The starting design is a 118-residue nanobody (VHH) modelled against a WGR domain-containing protein from Fructobacillus. The structures and binding effects described here all come from computation, and none has been measured.

Target sequence, possibly one domain of the protein: MANEADIRAIVQTIEPLFKKLHNTLYEIILVDIEKKQTINVFFEWGRIGHATISRQVKAVSYRSEQEKASFLKALKAKTPLPISWQ

Starting design: QVQLVEYGGGSVQAGGYLRLSCVASGSIDSLYYLGWYRQAPGKERELVASITSWGDIYYADSVKGRFTISRDNAKNTVYLQMNSLKPEDTAVYYCAAVPSRRLNKLYWGQGTQVTVSS

Computed backbone of the complex, before any changes:
């Protein structure tokens, strides 16, 4: 089951970093640490042709693959940003 | 490898219109950024319009209100509708794309000539 507080925290943390500059690419990166049943959530951005900056914005625990899928679905519903697994 | 091919260039009188298209092919994960650039003789290449995978659109001030960028993700195609063309719009127009976040680098088409005569 998606944790509404986790989604809110992610979106709120990203908001001041997401400047929407036209020469800059933005993306959310998810890293699944299966041994800990934890998804590390990163916000990444960088000017085209320049190095990418990465900030971890949240670590989200899950109890099952179903909860992980629900989290991804809920996150996608709250942001237009591209989301990729790493 | 990613290949970009522009279509739709040509000659037109001032006040006229043209529609450019650019088809991307090859090893494409996602088209994070699609843009139209132009280069007139003796000038540097400049960004005309761009569209991102999340729907953000940019226009240079010199074309705002006259040009419209759009994309068709099913066809890996970006378009530039150019209305109310002026002689100052004469240039080679290039399609550009960022097809992979890892490289964060523009890939370019070979360009198509647009000539606007008074």

Numbering runs sequentially along each chain, not by an antibody scheme. The binder sits across the target's strands and neighbouring loops. In CDR1, Y32 hydrogen-bonds to target E27, and Y33 rests on target L25 and I48. In CDR2, W54 lies against target L25, Y26, P80 and P82, while Y58 meets target H22.

In CDR3, V98 touches target L25 and I48, R101 lies against target E27, and L106 meets target I48. Binder N104 also touches I48 and hydrogen-bonds to the target backbone at R47, G49 and H50.

## Round 1: position 54

The mutation is W to Y at position 54, and predicted binding is about the same. The smaller ring keeps target Y26 and P82, trades L25 and P80 for F18 and L81, and hydrogen-bonds to the backbone of T24 and Y26. Gains and losses appear to cancel, so the starting design remains the running best.

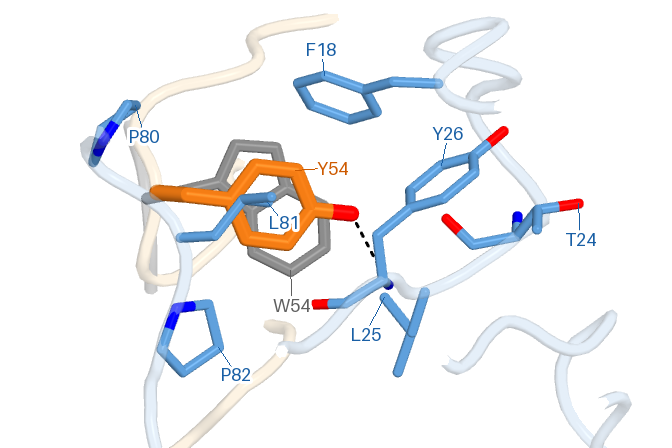
W to Y at position 54, with the old side chain gray, the new one orange, and target residues including F18, Y26 and P82 blue. Each close-up shows one of several predicted models, with close polar atoms joined by dashes; the text follows the consensus of the predictions, so the two can differ.

## Round 2: position 98

V to L at position 98 weakens predicted binding. Valine sits against target L25 and I48, whereas the leucine variant cannot be placed reliably. The longer side chain may crowd this hydrophobic spot, but there are no dependable contacts to confirm it.

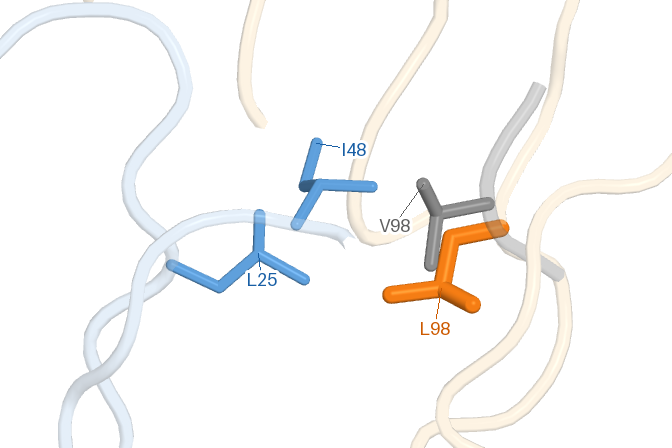
V to L at position 98, beside target L25 and I48.

## Round 3: position 33

With Y to L at position 33, predicted binding is weaker. Tyrosine covers target L25 and I48, and with leucine the binder's placement becomes uncertain. A broad ring may suit these aliphatic side chains better than a branched group does.

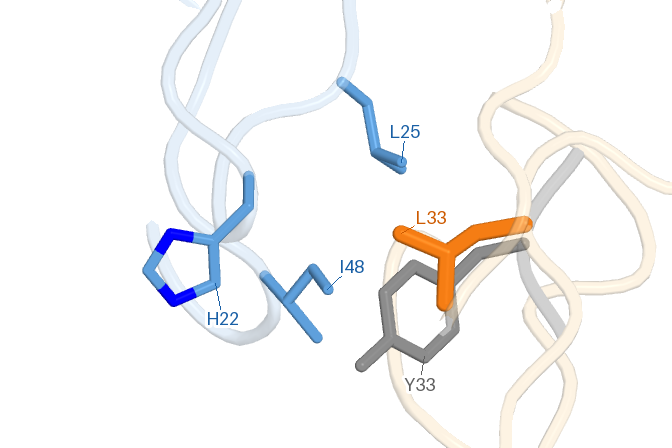
Y to L at position 33, with target H22, L25 and I48.

## Round 4: position 101

Changing R to E at position 101 gives weaker predicted binding. Arginine lies against target E27, so the mutation would bring like charges together. Repulsion is a plausible cause, although the variant yields no trustworthy pose in which to check it.

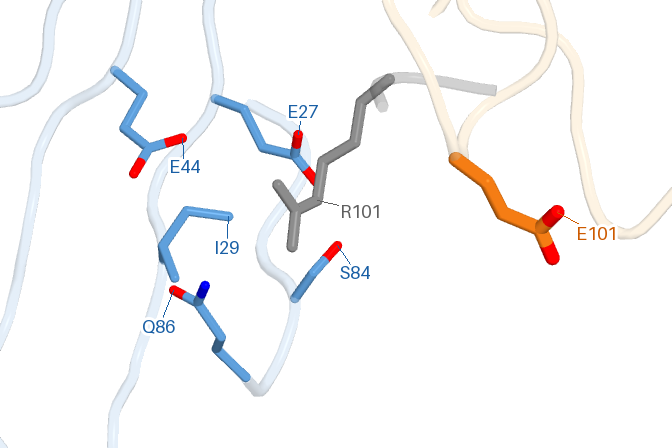
R to E at position 101, laid onto the earlier design's pose near target E27, I29 and E44.

## Round 5: position 106

For L to Q at position 106, predicted binding comes out weaker. Leucine makes a hydrophobic contact with target I48, which a polar amide probably serves less well. The variant's position on the target is too uncertain to say more.

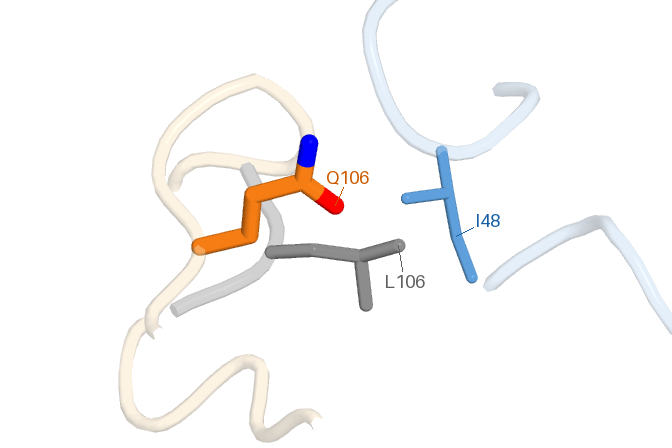
L to Q at position 106, laid onto the earlier design's pose beside target I48.

## Round 6: position 32

Y to I at position 32 makes predicted binding much stronger. The hydrogen bond to target E27 gives way to packing against L25, E27 and P82. CDR3 gains too: binder S100 hydrogen-bonds to target S84, and binder R101 adds a backbone hydrogen bond to E27 and a contact with S84. The compact hydrophobic side chain seems to let both loops settle against the target. This variant becomes the running best.

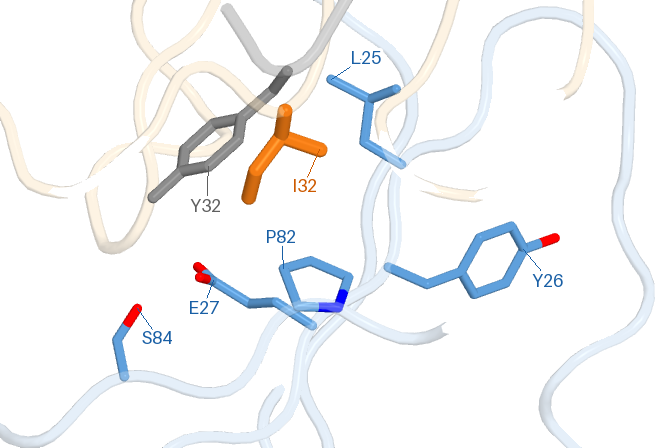
Y to I at position 32, with target L25, E27, P82 and S84.

## Round 7: position 100

After S to T at position 100, predicted binding is stronger. Serine's hydrogen bond to target S84 disappears, and threonine only grazes E27, P82 and S84. Elsewhere, binder W54 gains target L81 while binder I32 loses E27. These contacts do not clearly explain the gain, though a β-branched residue might steady the loop. T100 joins I32 in the running best.

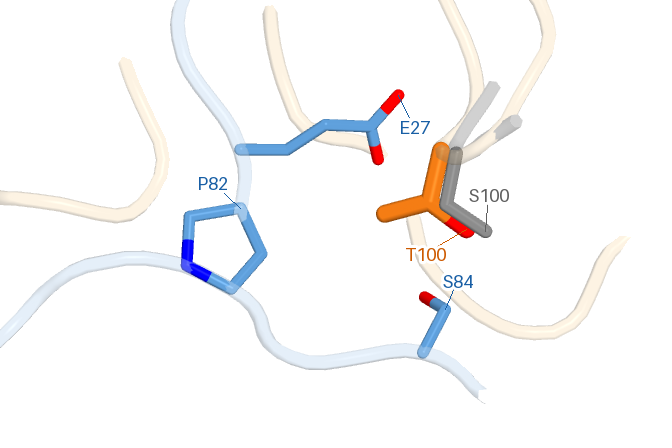
S to T at position 100, near target E27, P82 and S84.

## Round 8: position 54

W to F at position 54 leaves predicted binding weaker. In the running best, tryptophan spans target F18, L25, Y26, P80, L81 and P82. Phenylalanine lets go of L25 and P82, which suggests that it fills too little of this largely hydrophobic patch.

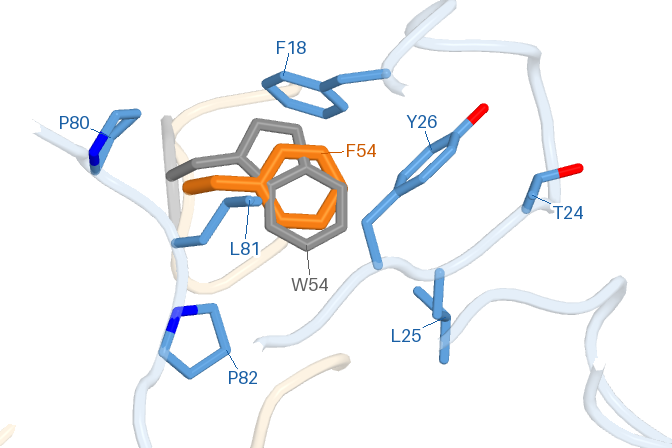
W to F at position 54, among target F18, L25, Y26, P80, L81 and P82.

## Round 9: position 104

The mutation N to Q at position 104 weakens predicted binding. By this stage asparagine only brushes target G49, H50 and T52, while the longer glutamine forms a hydrogen bond to T52. The contacts leave the loss unexplained, and an added hydrogen bond evidently need not improve a design.

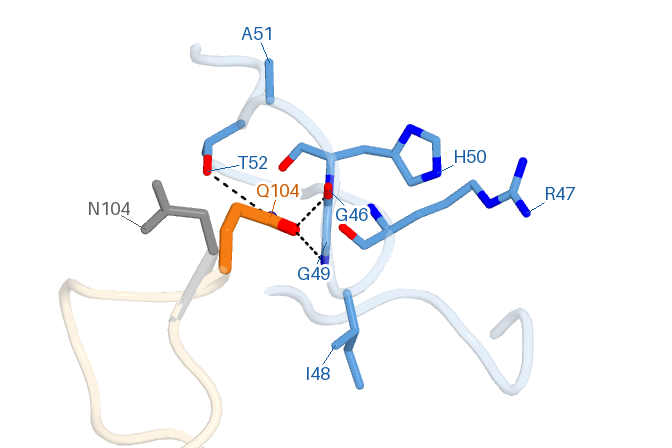
N to Q at position 104, alongside target G49, H50 and T52.

## Round 10: position 33

With Y to M at position 33, predicted binding is weaker. Methionine keeps target L25 but loses I48. Binder I32 regains target E27, binder V98 picks up I48, and binder N104 forms a backbone hydrogen bond with target G49. These apparently cannot replace a ring that bridges L25 and I48.

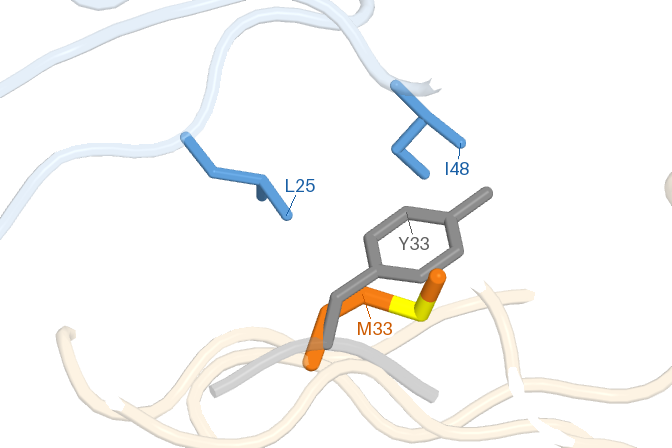
Y to M at position 33, beside target L25 and I48.

## Round 11: position 53

S to P at position 53 results in much weaker predicted binding. Serine makes only glancing contact with target P80 and P82, and the proline variant has no reliable placement. Proline restricts the backbone and removes its amide hydrogen, so it may distort the loop that presents binder W54.

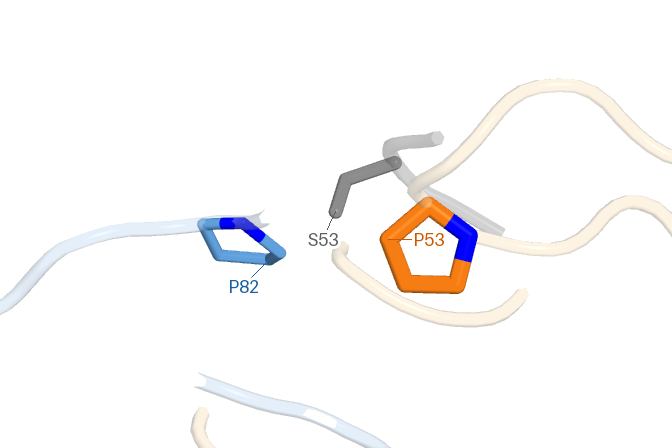
S to P at position 53, near target P82.

## Round 12: position 103

On changing L to V at position 103, predicted binding becomes much weaker. Leucine lies against target L25, E27 and W45, while valine holds no consistent contact. Binder R101 also loses its backbone hydrogen bond to E27 and its contact with S84, although binder N104 gains a hydrogen bond to the backbone of target R47. Valine is hydrophobic but seems too short to anchor CDR3 on these strands.

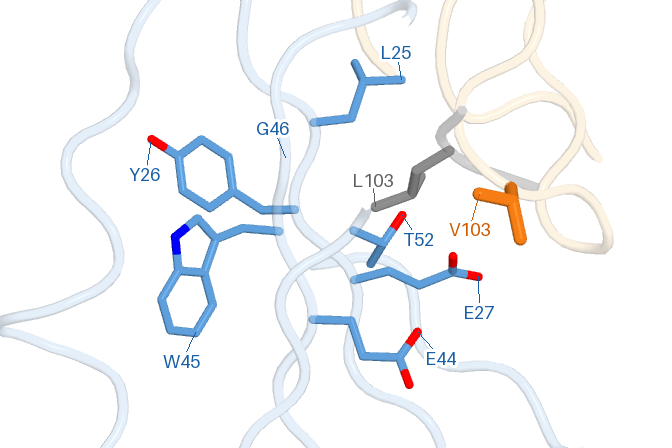
L to V at position 103, with target L25, E27, W45 and T52.

## Round 13: position 54

W to Y at position 54, now alongside I32 and T100, gives stronger predicted binding. Tyrosine gives up target L25 but keeps F18, Y26, P80, L81 and, unlike phenylalanine, P82. It may fit the patch more comfortably than tryptophan, though no new contact accounts for the gain. The same mutation is neutral in round 1, so its value appears to depend on the surrounding binder residues. Y54 is carried into the running best.

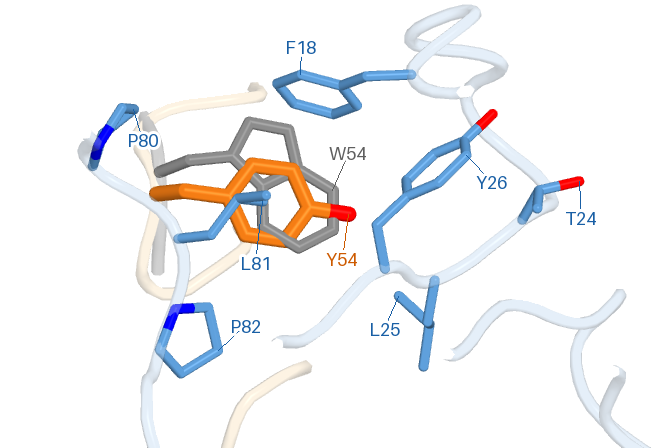
W to Y at position 54, among target F18, Y26, P80, L81 and P82.

## Round 14: position 58

Y to F at position 58 leaves predicted binding essentially unchanged. Either ring rests on target H22, suggesting that the hydroxyl matters little. Binder Y54 gains a hydrogen bond to the backbone of target T24 without evident benefit, and the running best keeps Y58.

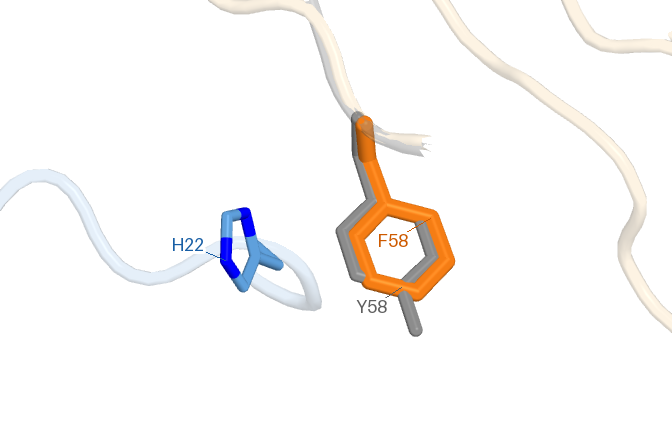
Y to F at position 58, beside target H22.

## Round 15: position 54

For Y to Q at position 54, predicted binding is much weaker. Glutamine touches target P80 and P82 and hydrogen-bonds to the P80 backbone, but loses F18, Y26 and L81. Binder T100 also leaves target P82, while binder R101 gains target I29. A polar bond appears to be a poor exchange for aromatic packing here.

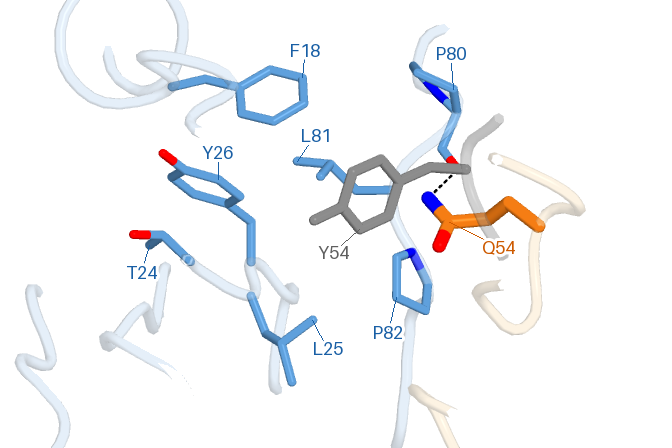
Y to Q at position 54, with target F18, Y26, P80, L81 and P82.

## Round 16: position 103

L to E at position 103 makes predicted binding much weaker. Leucine's contacts with target L25, E27, W45 and T52 vanish, and glutamate finds no lasting partner. The binder shifts, bringing its D56, V98 and R101 against target K20, I48 and L25, respectively, while its T100 loses P82 and its R101 loses S84. A negative charge probably fits poorly among hydrophobic side chains and beside target E27.

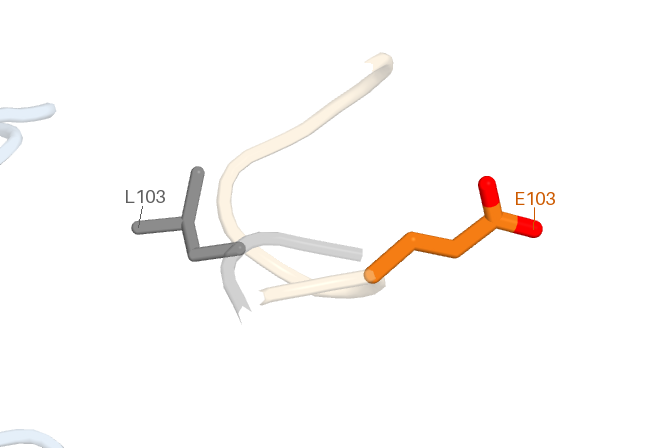
L to E at position 103, with the old binder laid onto the new pose and no target residue close enough to draw.

## Round 17: position 33

With Y to N at position 33, predicted binding is much weaker. Asparagine reaches target L25 but not I48. Binder V98 picks up I48, but binder T100 and L103 lose target P82 and T52, respectively. Being both small and polar may explain why asparagine costs more than leucine or methionine.

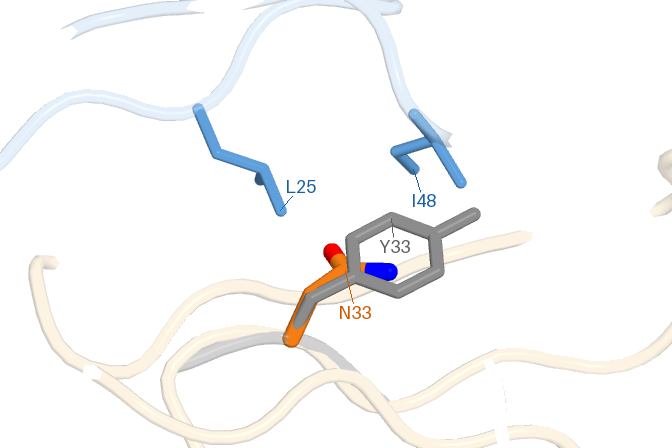
Y to N at position 33, beside target L25 and I48.

## The final design

The best design overall comes from round 13 and carries Y to I at position 32, Y in place of W at position 54, and S to T at position 100. Its predicted binding is much stronger than that of the starting design, and its interface is modelled with confidence.

Final sequence: QVQLVEYGGGSVQAGGYLRLSCVASGSIDSLIYLGWYRQAPGKERELVASITSYGDIYYADSVKGRFTISRDNAKNTVYLQMNSLKPEDTAVYYCAAVPTRRLNKLYWGQGTQVTVSS

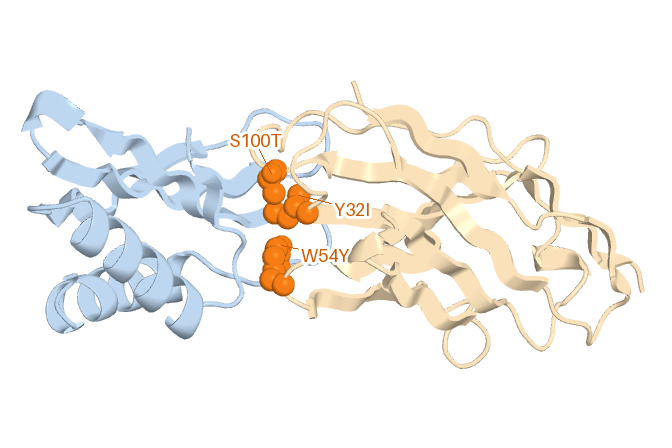
The whole final complex, with the target pale blue, the binder pale orange, and side chains that differ from the start as orange spheres.

## What this target wants

The predictions favor hydrophobic and aromatic packing around target L25 and the nearby loops. In CDR1, that means a compact isoleucine at binder position 32, against target L25 and P82, and a tyrosine at 33 bridging L25 and I48. In CDR2, position 54 needs an aromatic side chain that spans target F18, Y26 and P80 to P82, with tyrosine preferred once I32 and T100 are present. Either tyrosine or phenylalanine serves at 58, against target H22.

In CDR3, the predictions favor leucine at 103, long enough to reach target L25, E27, W45 and T52. Binder V98, T100 and L106 support it by touching target L25, P82 and I48, respectively. Binder R101 contacts target S84 and supplies hydrogen bonds, from its backbone to E27 and to the backbone of W85.

The changes to avoid, judging by predicted binding, are glutamate at binder positions 101 or 103 near target E27, polar amides at 33, 54 or 106, and proline at 53. Even conservative swaps can fail on size or shape, as with valine at 103, leucine at 98, phenylalanine at 54 and glutamine at 104.